# Fitting a Nanobody to a Biotin Carboxyl Carrier Protein

The target, the biotin carboxyl carrier protein of acetyl-CoA carboxylase from Acetobacteraceae, was represented by this sequence: MKGPAPSGPIDMEQLTALMSCMQQLGVRLLDYTAPDGTHLVLRAPEPSQSGQLALSEGAAAAPLPAPDAAPSSQLLASMHGVFYIAPSPGEDPYVQPGDVVEEGQPIGVLEAMKTLTRLEADYRCRILSILVKDATPVEPGMPLFSVEKLDD

The starting binder was a 126-residue nanobody: QVQLQESGGGLVQAGGSLRLSCAASGGTSSLIMMAWFRQAPGKAREFAAGILLLGRTTDYEDSVKGRFTISRDNAKNTMYLQMNSLKPEDTAVYYCAAAPDGYDGSIDDESDYDYWGKGTQVTVSS

This is the structural model for those sequences.
Amino acid sequence: MKGPAPSGPIDMEQLTALMSCMQQLGVRLLDYTAPDGTHLVLRAPEPSQSGQLALSEGAAAAPLPAPDAAPSSQLLASMHGVFYIAPSPGEDPYVQPGDVVEEGQPIGVLEAMKTLTRLEADYRCRILSILVKDATPVEPGMPLFSVEKLDD
Amino acid sequence: QVQLQESGGGLVQAGGSLRLSCAASGGTSSLIMMAWFRQAPGKAREFAAGILLLGRTTDYEDSVKGRFTISRDNAKNTMYLQMNSLKPEDTAVYYCAAAPDGYDGSIDDESDYDYWGKGTQVTVSS
Repeated sequence: MKGPAPSGPIDMEQLTALMSCMQQLGVRLLDYTAPDGTHLVLRAPEPSQSGQLALSEGAAAAPLPAPDAAPSSQLLASMHGVFYIAPSPGEDPYVQPGDVVEEGQPIGVLEAMKTLTRLEADYRCRILSILVKDATPVEPGMPLFSVEKLDD
Repeated sequence: QVQLQESGGGLVQAGGSLRLSCAASGGTSSLIMMAWFRQAPGKAREFAAGILLLGRTTDYEDSVKGRFTISRDNAKNTMYLQMNSLKPEDTAVYYCAAAPDGYDGSIDDESDYDYWGKGTQVTVSS
């Protein structure tokens, strides 16, 4: 089967129109030959698979996404309750943004059913932000902290 | 070590009122819950009232609910129990108890309290 070849001065608008026409008519193969010998073949993929007429643009790489943010993770609530960030009103929070915490270090407290359960860091990390306010009701899986996991 | 000192007990007629105080001193750890337990003559010690210090959640044993009020003054590190409409059945030694930060705990479970006062006698005459 002949690979796709550009025919004369074809532009992207014409190509898009041809592809739309093929879809509207249910045509799965278009074979076009210009009088100057230029030959274009378009083949539609199965509907459940997107055909990659997106260029396998040879050596030209697509613009790369900017490498900018450090990977972040979240520390999640493990149970229903009310989340507290400090041992009592007016005291310093267990953690603040920028703090490095170790695995097992207390980062907050959950109150449920007249019971207090200590929240601890799952791994060594830096606290990036506190995602919930003090005294906020939480449920399992709700993010409490945005963190940067640290090796060590 | 945290030390707890109760005061305010005494003799009162039925229908009267007393206010118990529990002053905490000597520790470097923050407290996260405090409670009053009471032991009537010939009976096991039982929960009367408690407070979670973080959210100020309170709990009361059913027979005192509506008559007793627990509170805490963080500046004085003192817990209070206001006891109104006292009955002869309220006669007991009242113990102050406290738990430090760093442990899980239930407000009404006496085994979750590390620090205990010596107790103060409350006697309600009929």

The site examined here included the target's strand residues Tyr84, Val109, Glu111 and Thr115 to Arg118, with loop residues such as Ala86 to Pro89, Tyr94, Met113 and Lys114. Numbering runs sequentially along each chain and follows no antibody scheme.

All structures and binding effects described here were computed, not measured. Each round introduced one or two mutations into the template, the best design up to that point.

## Round 1: L54A

The binder carrying L54A in CDR2 far outperformed the starting design in predicted binding. The starting design had no reliable placement on the target, whereas Ala54 rested against target Tyr84 and made a main-chain hydrogen bond with Pro87. The shorter side chain probably let the loop approach closely. This variant became the template.

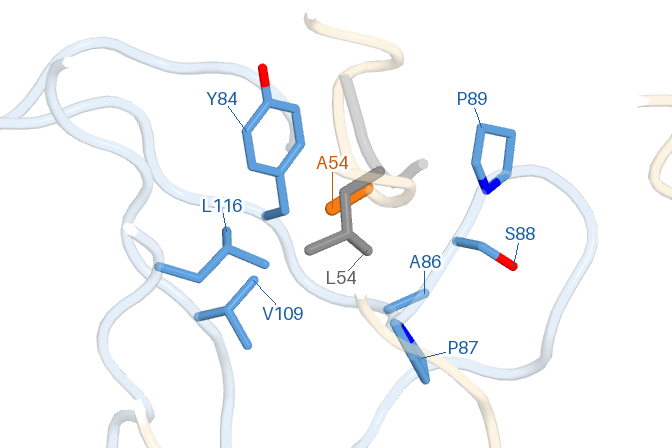
L54A near target Tyr84 and Pro87, with the old side chain in gray, the new one in orange and target residues in blue. These views use one predicted model apiece and draw its polar contacts as dashes; some don't hold up in repeat predictions, and the text doesn't count them.

## Round 2: I32V and L52F

Checked computationally, I32V with L52F looked like an upgrade. In CDR1, Val32 retained the contact with target Leu116 and added Pro87. In CDR2, Phe52 covered target Glu111, Lys114 and Leu116 as leucine had, and also reached Thr115. Broader packing may explain the gain, though neither mutation could be credited separately. Both were kept.

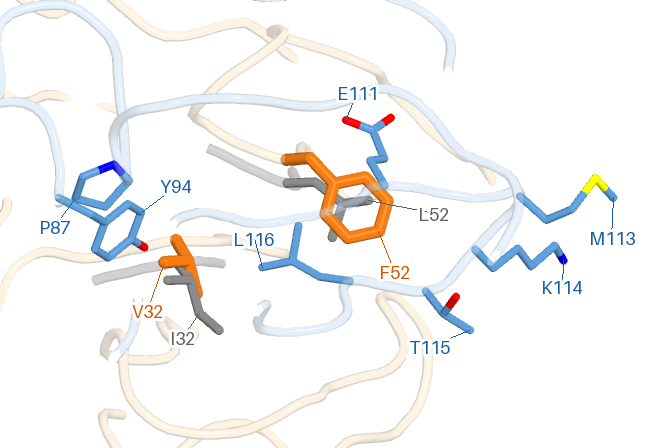
I32V and L52F with target Pro87, Glu111 and Lys114 to Leu116.

## Round 3: G55S

The predicted change in binding for G55S was a decrease. Gly55 had only grazed target Tyr84 and Glu111. Serine lay against the former and hydrogen-bonded to the latter, but binder Thr57 lost its packing on Glu111. Even a small side chain seemed to disturb its neighbours, and glycine stayed.

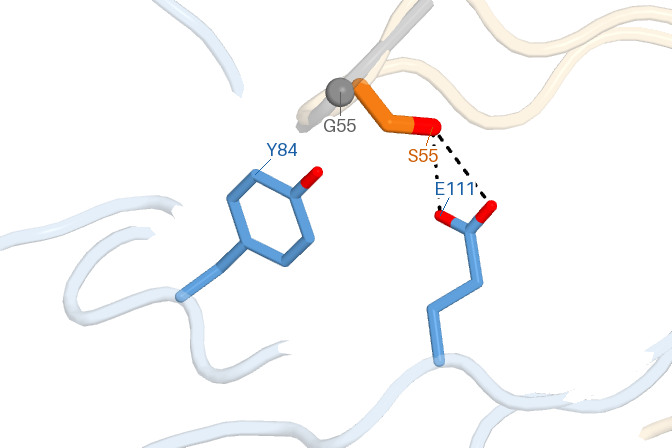
G55S beside target Tyr84 and Glu111.

## Round 4: F52Y

Modelling placed F52Y far below the template. Tyr52 preserved the phenylalanine's contacts and added hydrogen bonds to the target backbone at Lys114 and Thr115, so the contacts alone did not explain the loss. Stripping water from the hydroxyl may have cost more than those bonds returned. Phe52 was retained.

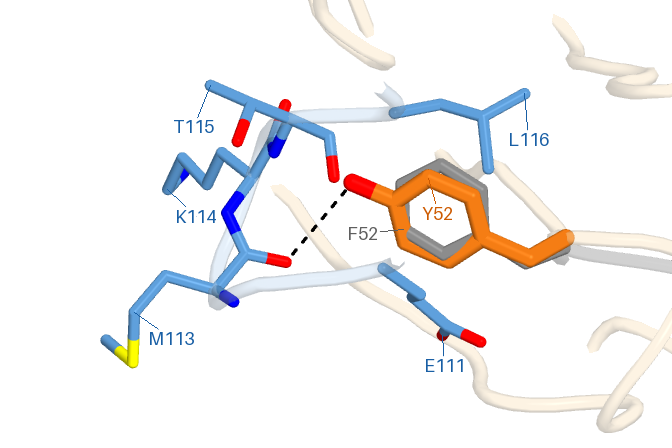
F52Y with target Glu111 and Met113 to Leu116.

## Round 5: I107S

Once I107S was in the sequence, predicted affinity was lower. This CDR3 position kept its main-chain hydrogen bond with target Lys114 but no longer packed against that residue. Lysine has a long hydrocarbon stem, which isoleucine presumably complemented better than serine could. The mutation was dropped.

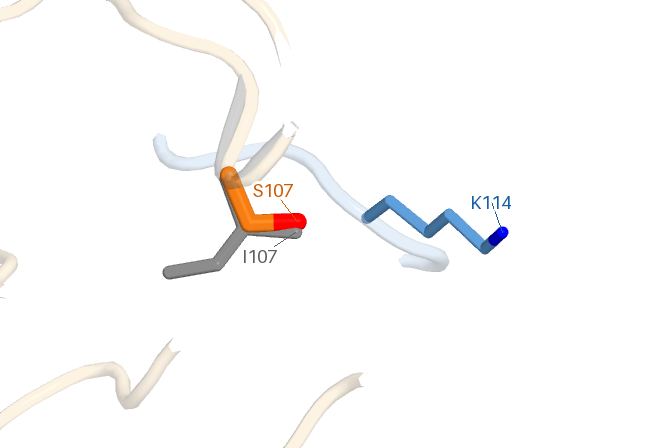
I107S next to target Lys114.

## Round 6: V32Y

Set against the template, the V32Y variant was a much weaker predicted binder. Val32 had nestled against target Pro87 and Leu116, but with tyrosine the complex could not be modelled reliably. The ring was plausibly too large for a space that had accepted valine and isoleucine. Val32 remained.

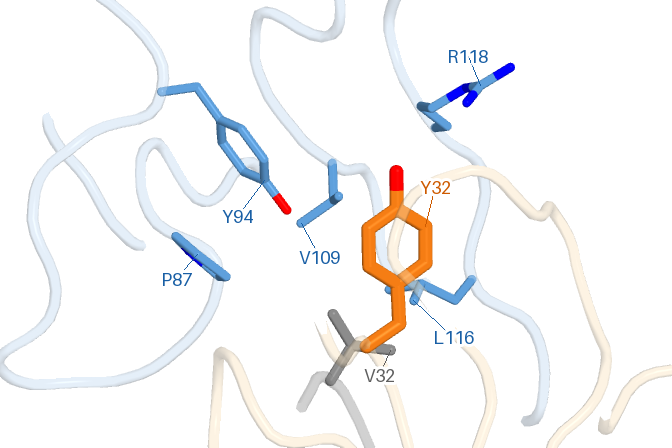
V32Y near target Pro87, Tyr94 and Leu116.

## Round 7: L53H and D104H

The binder carrying L53H and D104H fell far short of the template in predicted binding. His53 touched target Ser88, as leucine had. In CDR3, Asp104 had packed on target Thr117 and hydrogen-bonded to the Arg118 backbone, whereas His104 packed on Thr115 and bonded to Thr117. Binder Ser30 and Asp101 also lost contacts, suggesting a wider shift. The loss could not be assigned to either mutation, and neither was kept.

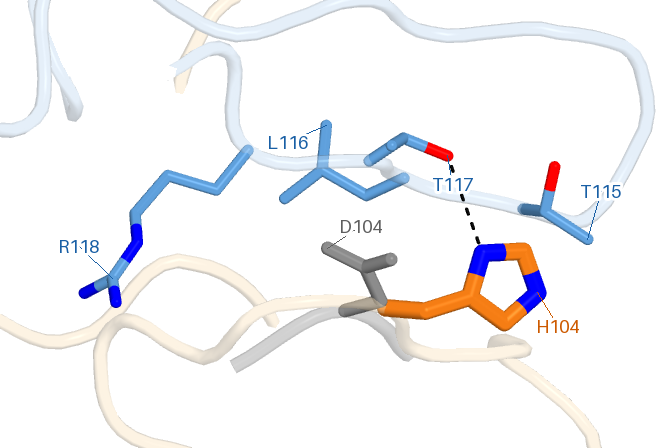
D104H alongside target Thr115 to Arg118.

## Round 8: D101L

In the calculations, D101L looked like an improvement. Asp101 in CDR3 had touched and hydrogen-bonded to target Tyr94, while leucine lay against both Tyr94 and Arg118. Nonpolar contact with the ring and the arginine stem apparently outweighed the loss of that bond and of others from binder Ser30 and Gly102. Leu101 entered the template.

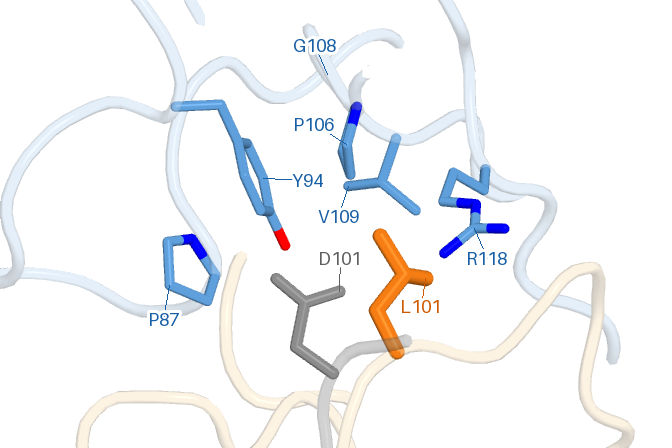
D101L among target Tyr94, Val109 and Arg118.

## Round 9: D108R

The computed binding change for D108R was essentially nil. In this template, Asp108 of CDR3 only brushed target Lys114, and arginine found no lasting partner. Tolerance of a charge reversal suggested a peripheral position. The template kept aspartate.

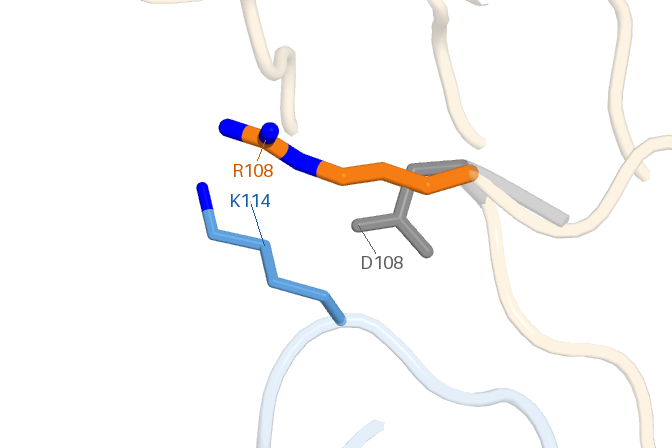
D108R with target Lys114.

## Round 10: F52M and A54V

The prediction put F52M with A54V far beneath the template. Met52 reached the same target residues as phenylalanine, and Val54 added target Pro87 to the Tyr84 contact, while binder Thr57 stopped packing on Glu111. Loss of the flat ring, crowding by the branched valine, or both could have been responsible. The pair was discarded.

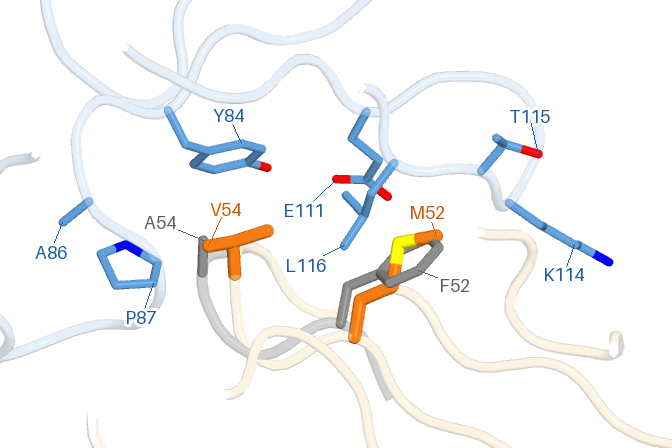
F52M and A54V with target Tyr84, Pro87, Glu111 and Leu116.

## Round 11: G55D

With G55D in place, expected affinity was much lower. Glycine had sat lightly beside target Tyr84 and Glu111, but the aspartate variant gave no dependable bound arrangement. Repulsion from Glu111 may have compounded the difficulty of fitting a side chain here. The template was unchanged.

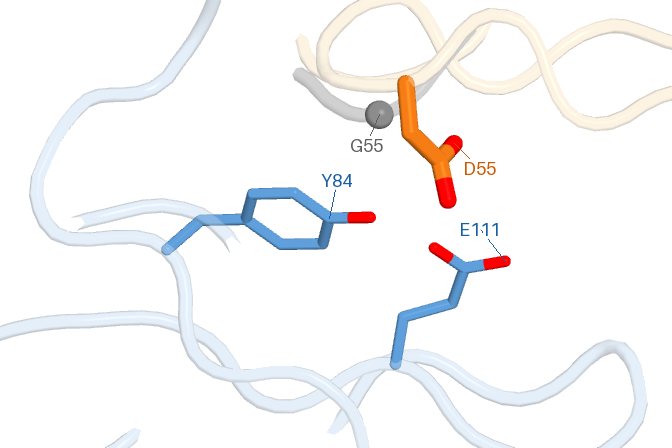
G55D near target Tyr84 and Glu111.

## Round 12: L53M and T57H

The variant with L53M and T57H in CDR2 was a weaker predicted binder than the template. Leu53 had rested on target Ser88, whereas methionine merely skimmed Pro87 to Pro89. His57 reproduced threonine's hydrogen bond and packing with target Glu111. Looser contact at position 53 was a possible cause, but the mutations were not tested apart. Both were set aside.

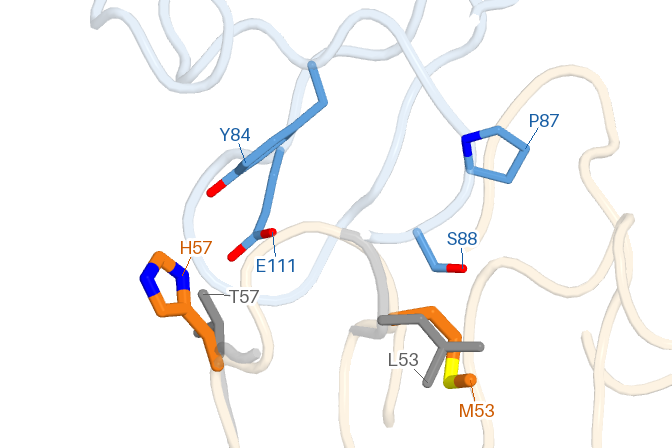
L53M and T57H with target Pro87, Ser88 and Glu111.

## Round 13: Y103P and G105L

The binder carrying Y103P and G105L outperformed the template in modelled binding. Both CDR3 positions kept their main-chain hydrogen bonds, 103 with target Arg118 and 105 with Leu116. Pro103 also packed against Arg118, and binder Asp104 exchanged packing on target Thr117 for a hydrogen bond. Introducing proline and replacing glycine both restrict a backbone, so either may have steadied the loop along the target strand. The two were carried forward together.

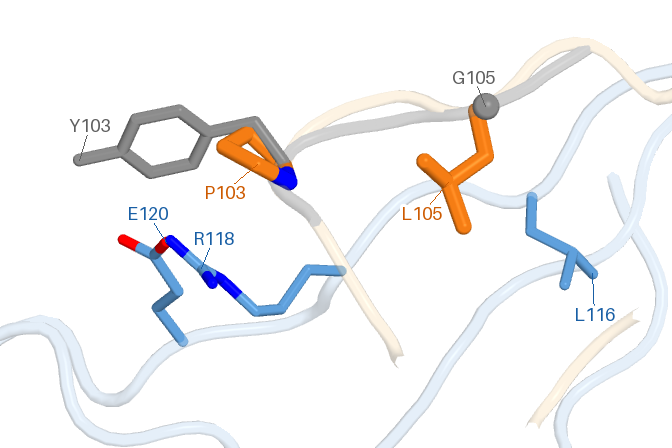
Y103P and G105L beside target Leu116 and Arg118.

## Round 14: G55V

On computational testing, G55V looked like a major downgrade. Valine pressed on target Tyr84 and Glu111, which glycine had scarcely reached. However, binder Thr57 lost its hold on Glu111, and Leu53 left target Ser88. The added bulk seemed to displace the surrounding loop, and the mutation was rejected.

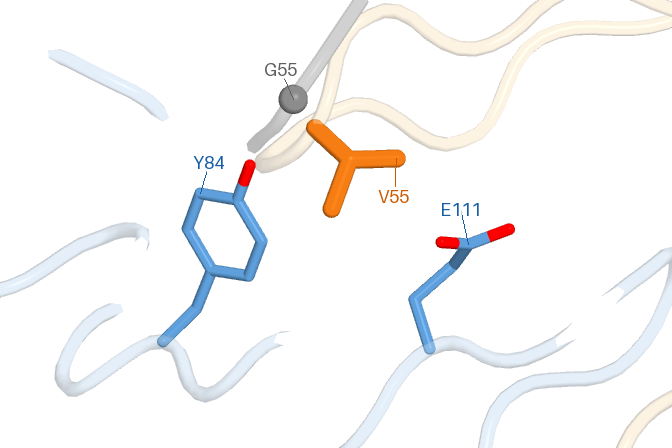
G55V with target Tyr84 and Glu111.

## Round 15: F52I and L101W

For F52I with L101W, the predicted change in binding was a large decrease. Ile52 lacked phenylalanine's contact with target Thr115. Trp101 kept leucine's target partners, by now Tyr94, Val109 and Arg118, and extended to Pro106 and Gly108. One site may have been underfilled or the other overfilled. Neither mutation was adopted.

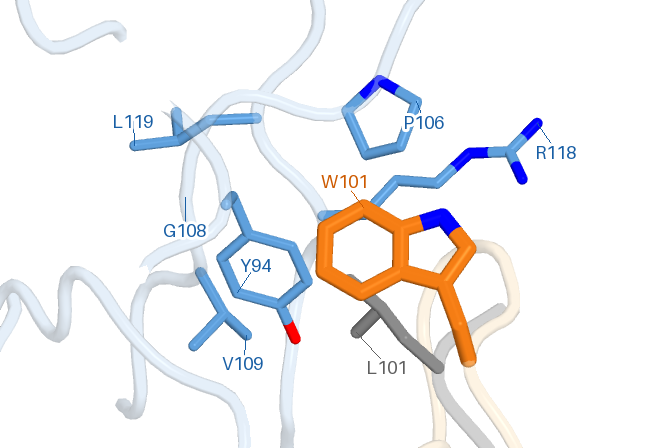
L101W among target Tyr94, Pro106, Gly108, Val109 and Arg118.

## Round 16: L101F

Calculation ranked L101F far below the template. Phenylalanine added target Pro106 to leucine's contacts. Over in CDR2, Ala54 gained a main-chain bond with target Pro87, but Leu53 lost Ser88. An aromatic ring at 101 may have shifted the binder's seating, a reading also consistent with the tryptophan variant. Leu101 stayed.

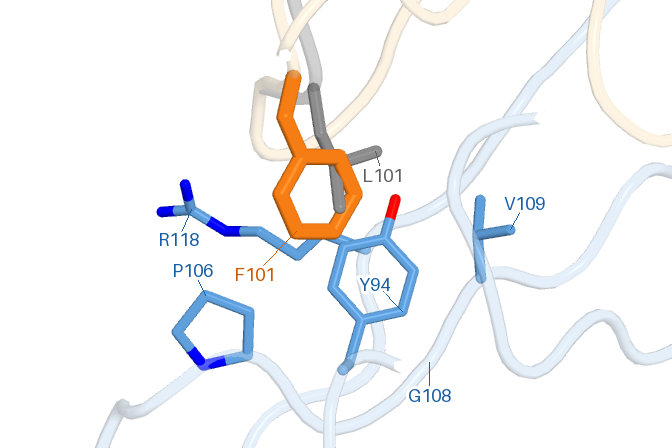
L101F near target Tyr94, Pro106, Val109 and Arg118.

## Round 17: D59W

Once D59W was introduced, predicted affinity was higher. Asp59 in CDR2 had packed against target Lys114 and formed a salt bridge with it. Tryptophan covered both Met113 and Lys114 and hydrogen-bonded to the Met113 backbone, while binder Asp108 took up a salt bridge with Lys114. The interface thus appeared to gain nonpolar coverage without leaving the lysine unpaired. Trp59 joined the template.

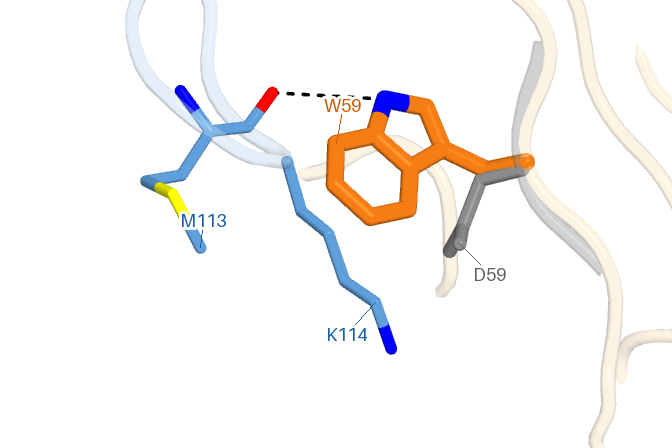
D59W beside target Met113 and Lys114.

## Round 18: G55F

Compared with the template, the G55F variant was a far weaker predicted binder. In place of glycine's faint contacts, the ring lay against target Tyr84 and Ala135, and binder Leu53 lost Ser88. Like the other replacements here, it suggested that the loop needed glycine's small size or backbone freedom. It was not kept.

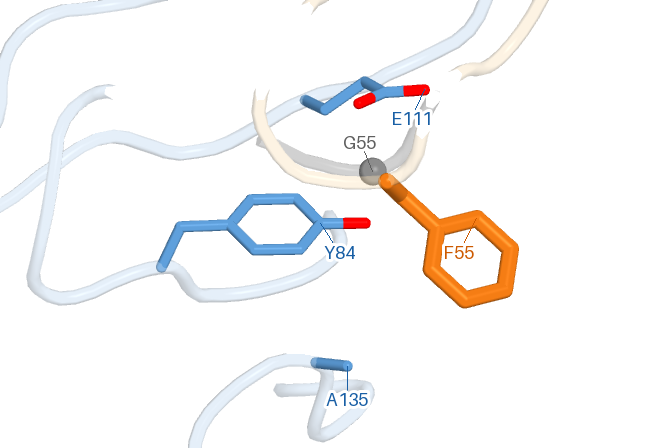
G55F with target Tyr84, Glu111 and Ala135.

## The resulting design

The best design was the template from round 17, combining I32V, L52F, L54A, D59W, D101L, Y103P and G105L. It was predicted to bind far better than the start, and its interface was modelled with confidence.

Its sequence was: QVQLQESGGGLVQAGGSLRLSCAASGGTSSLVMMAWFRQAPGKAREFAAGIFLAGRTTWYEDSVKGRFTISRDNAKNTMYLQMNSLKPEDTAVYYCAAAPLGPDLSIDDESDYDYWGKGTQVTVSS

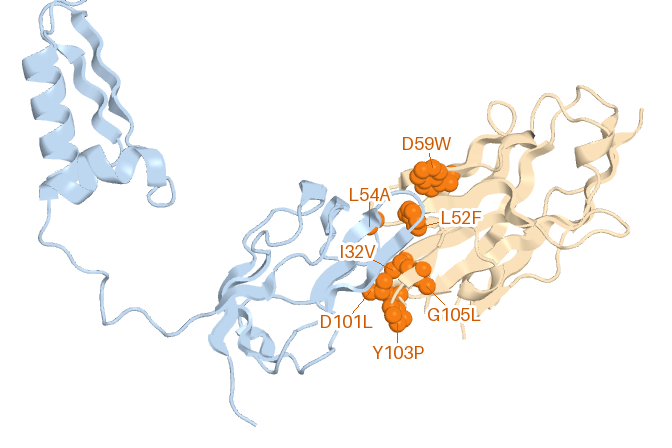
The whole final complex, with the target in pale blue, the binder in pale orange and side chains that differ from the start as orange spheres.

## What the target wanted from a binder

The predictions favored a CDR3 that paired its backbone with the target, binder positions 103, 105 and 107 bonding to target Arg118, Leu116 and Lys114. Proline at 103 with leucine at 105 suited this arrangement, as did nonpolar isoleucine at 107. Binder Asp104 and Asp108 supplied polar contacts to target Thr117 and Lys114, although position 108 tolerated a charge reversal while Asp59 was still present.

Around this pairing, the models preferred nonpolar side chains of closely matched size: valine at 32 against target Pro87 and Leu116, phenylalanine at 52 across Glu111 and Lys114 to Leu116, alanine at 54 against Tyr84, tryptophan at 59 over Met113 and Lys114, and leucine at 101 among Tyr94, Val109 and Arg118. Binder Leu53 and Thr57 completed the CDR2 surface at target Ser88 and Glu111.

The predictions argued against replacing Gly55, placing tyrosine at 32 or 52, putting an aromatic ring at 101, or shrinking 107 to serine. Added contacts were a poor guide by themselves, particularly when neighbouring residues lost theirs.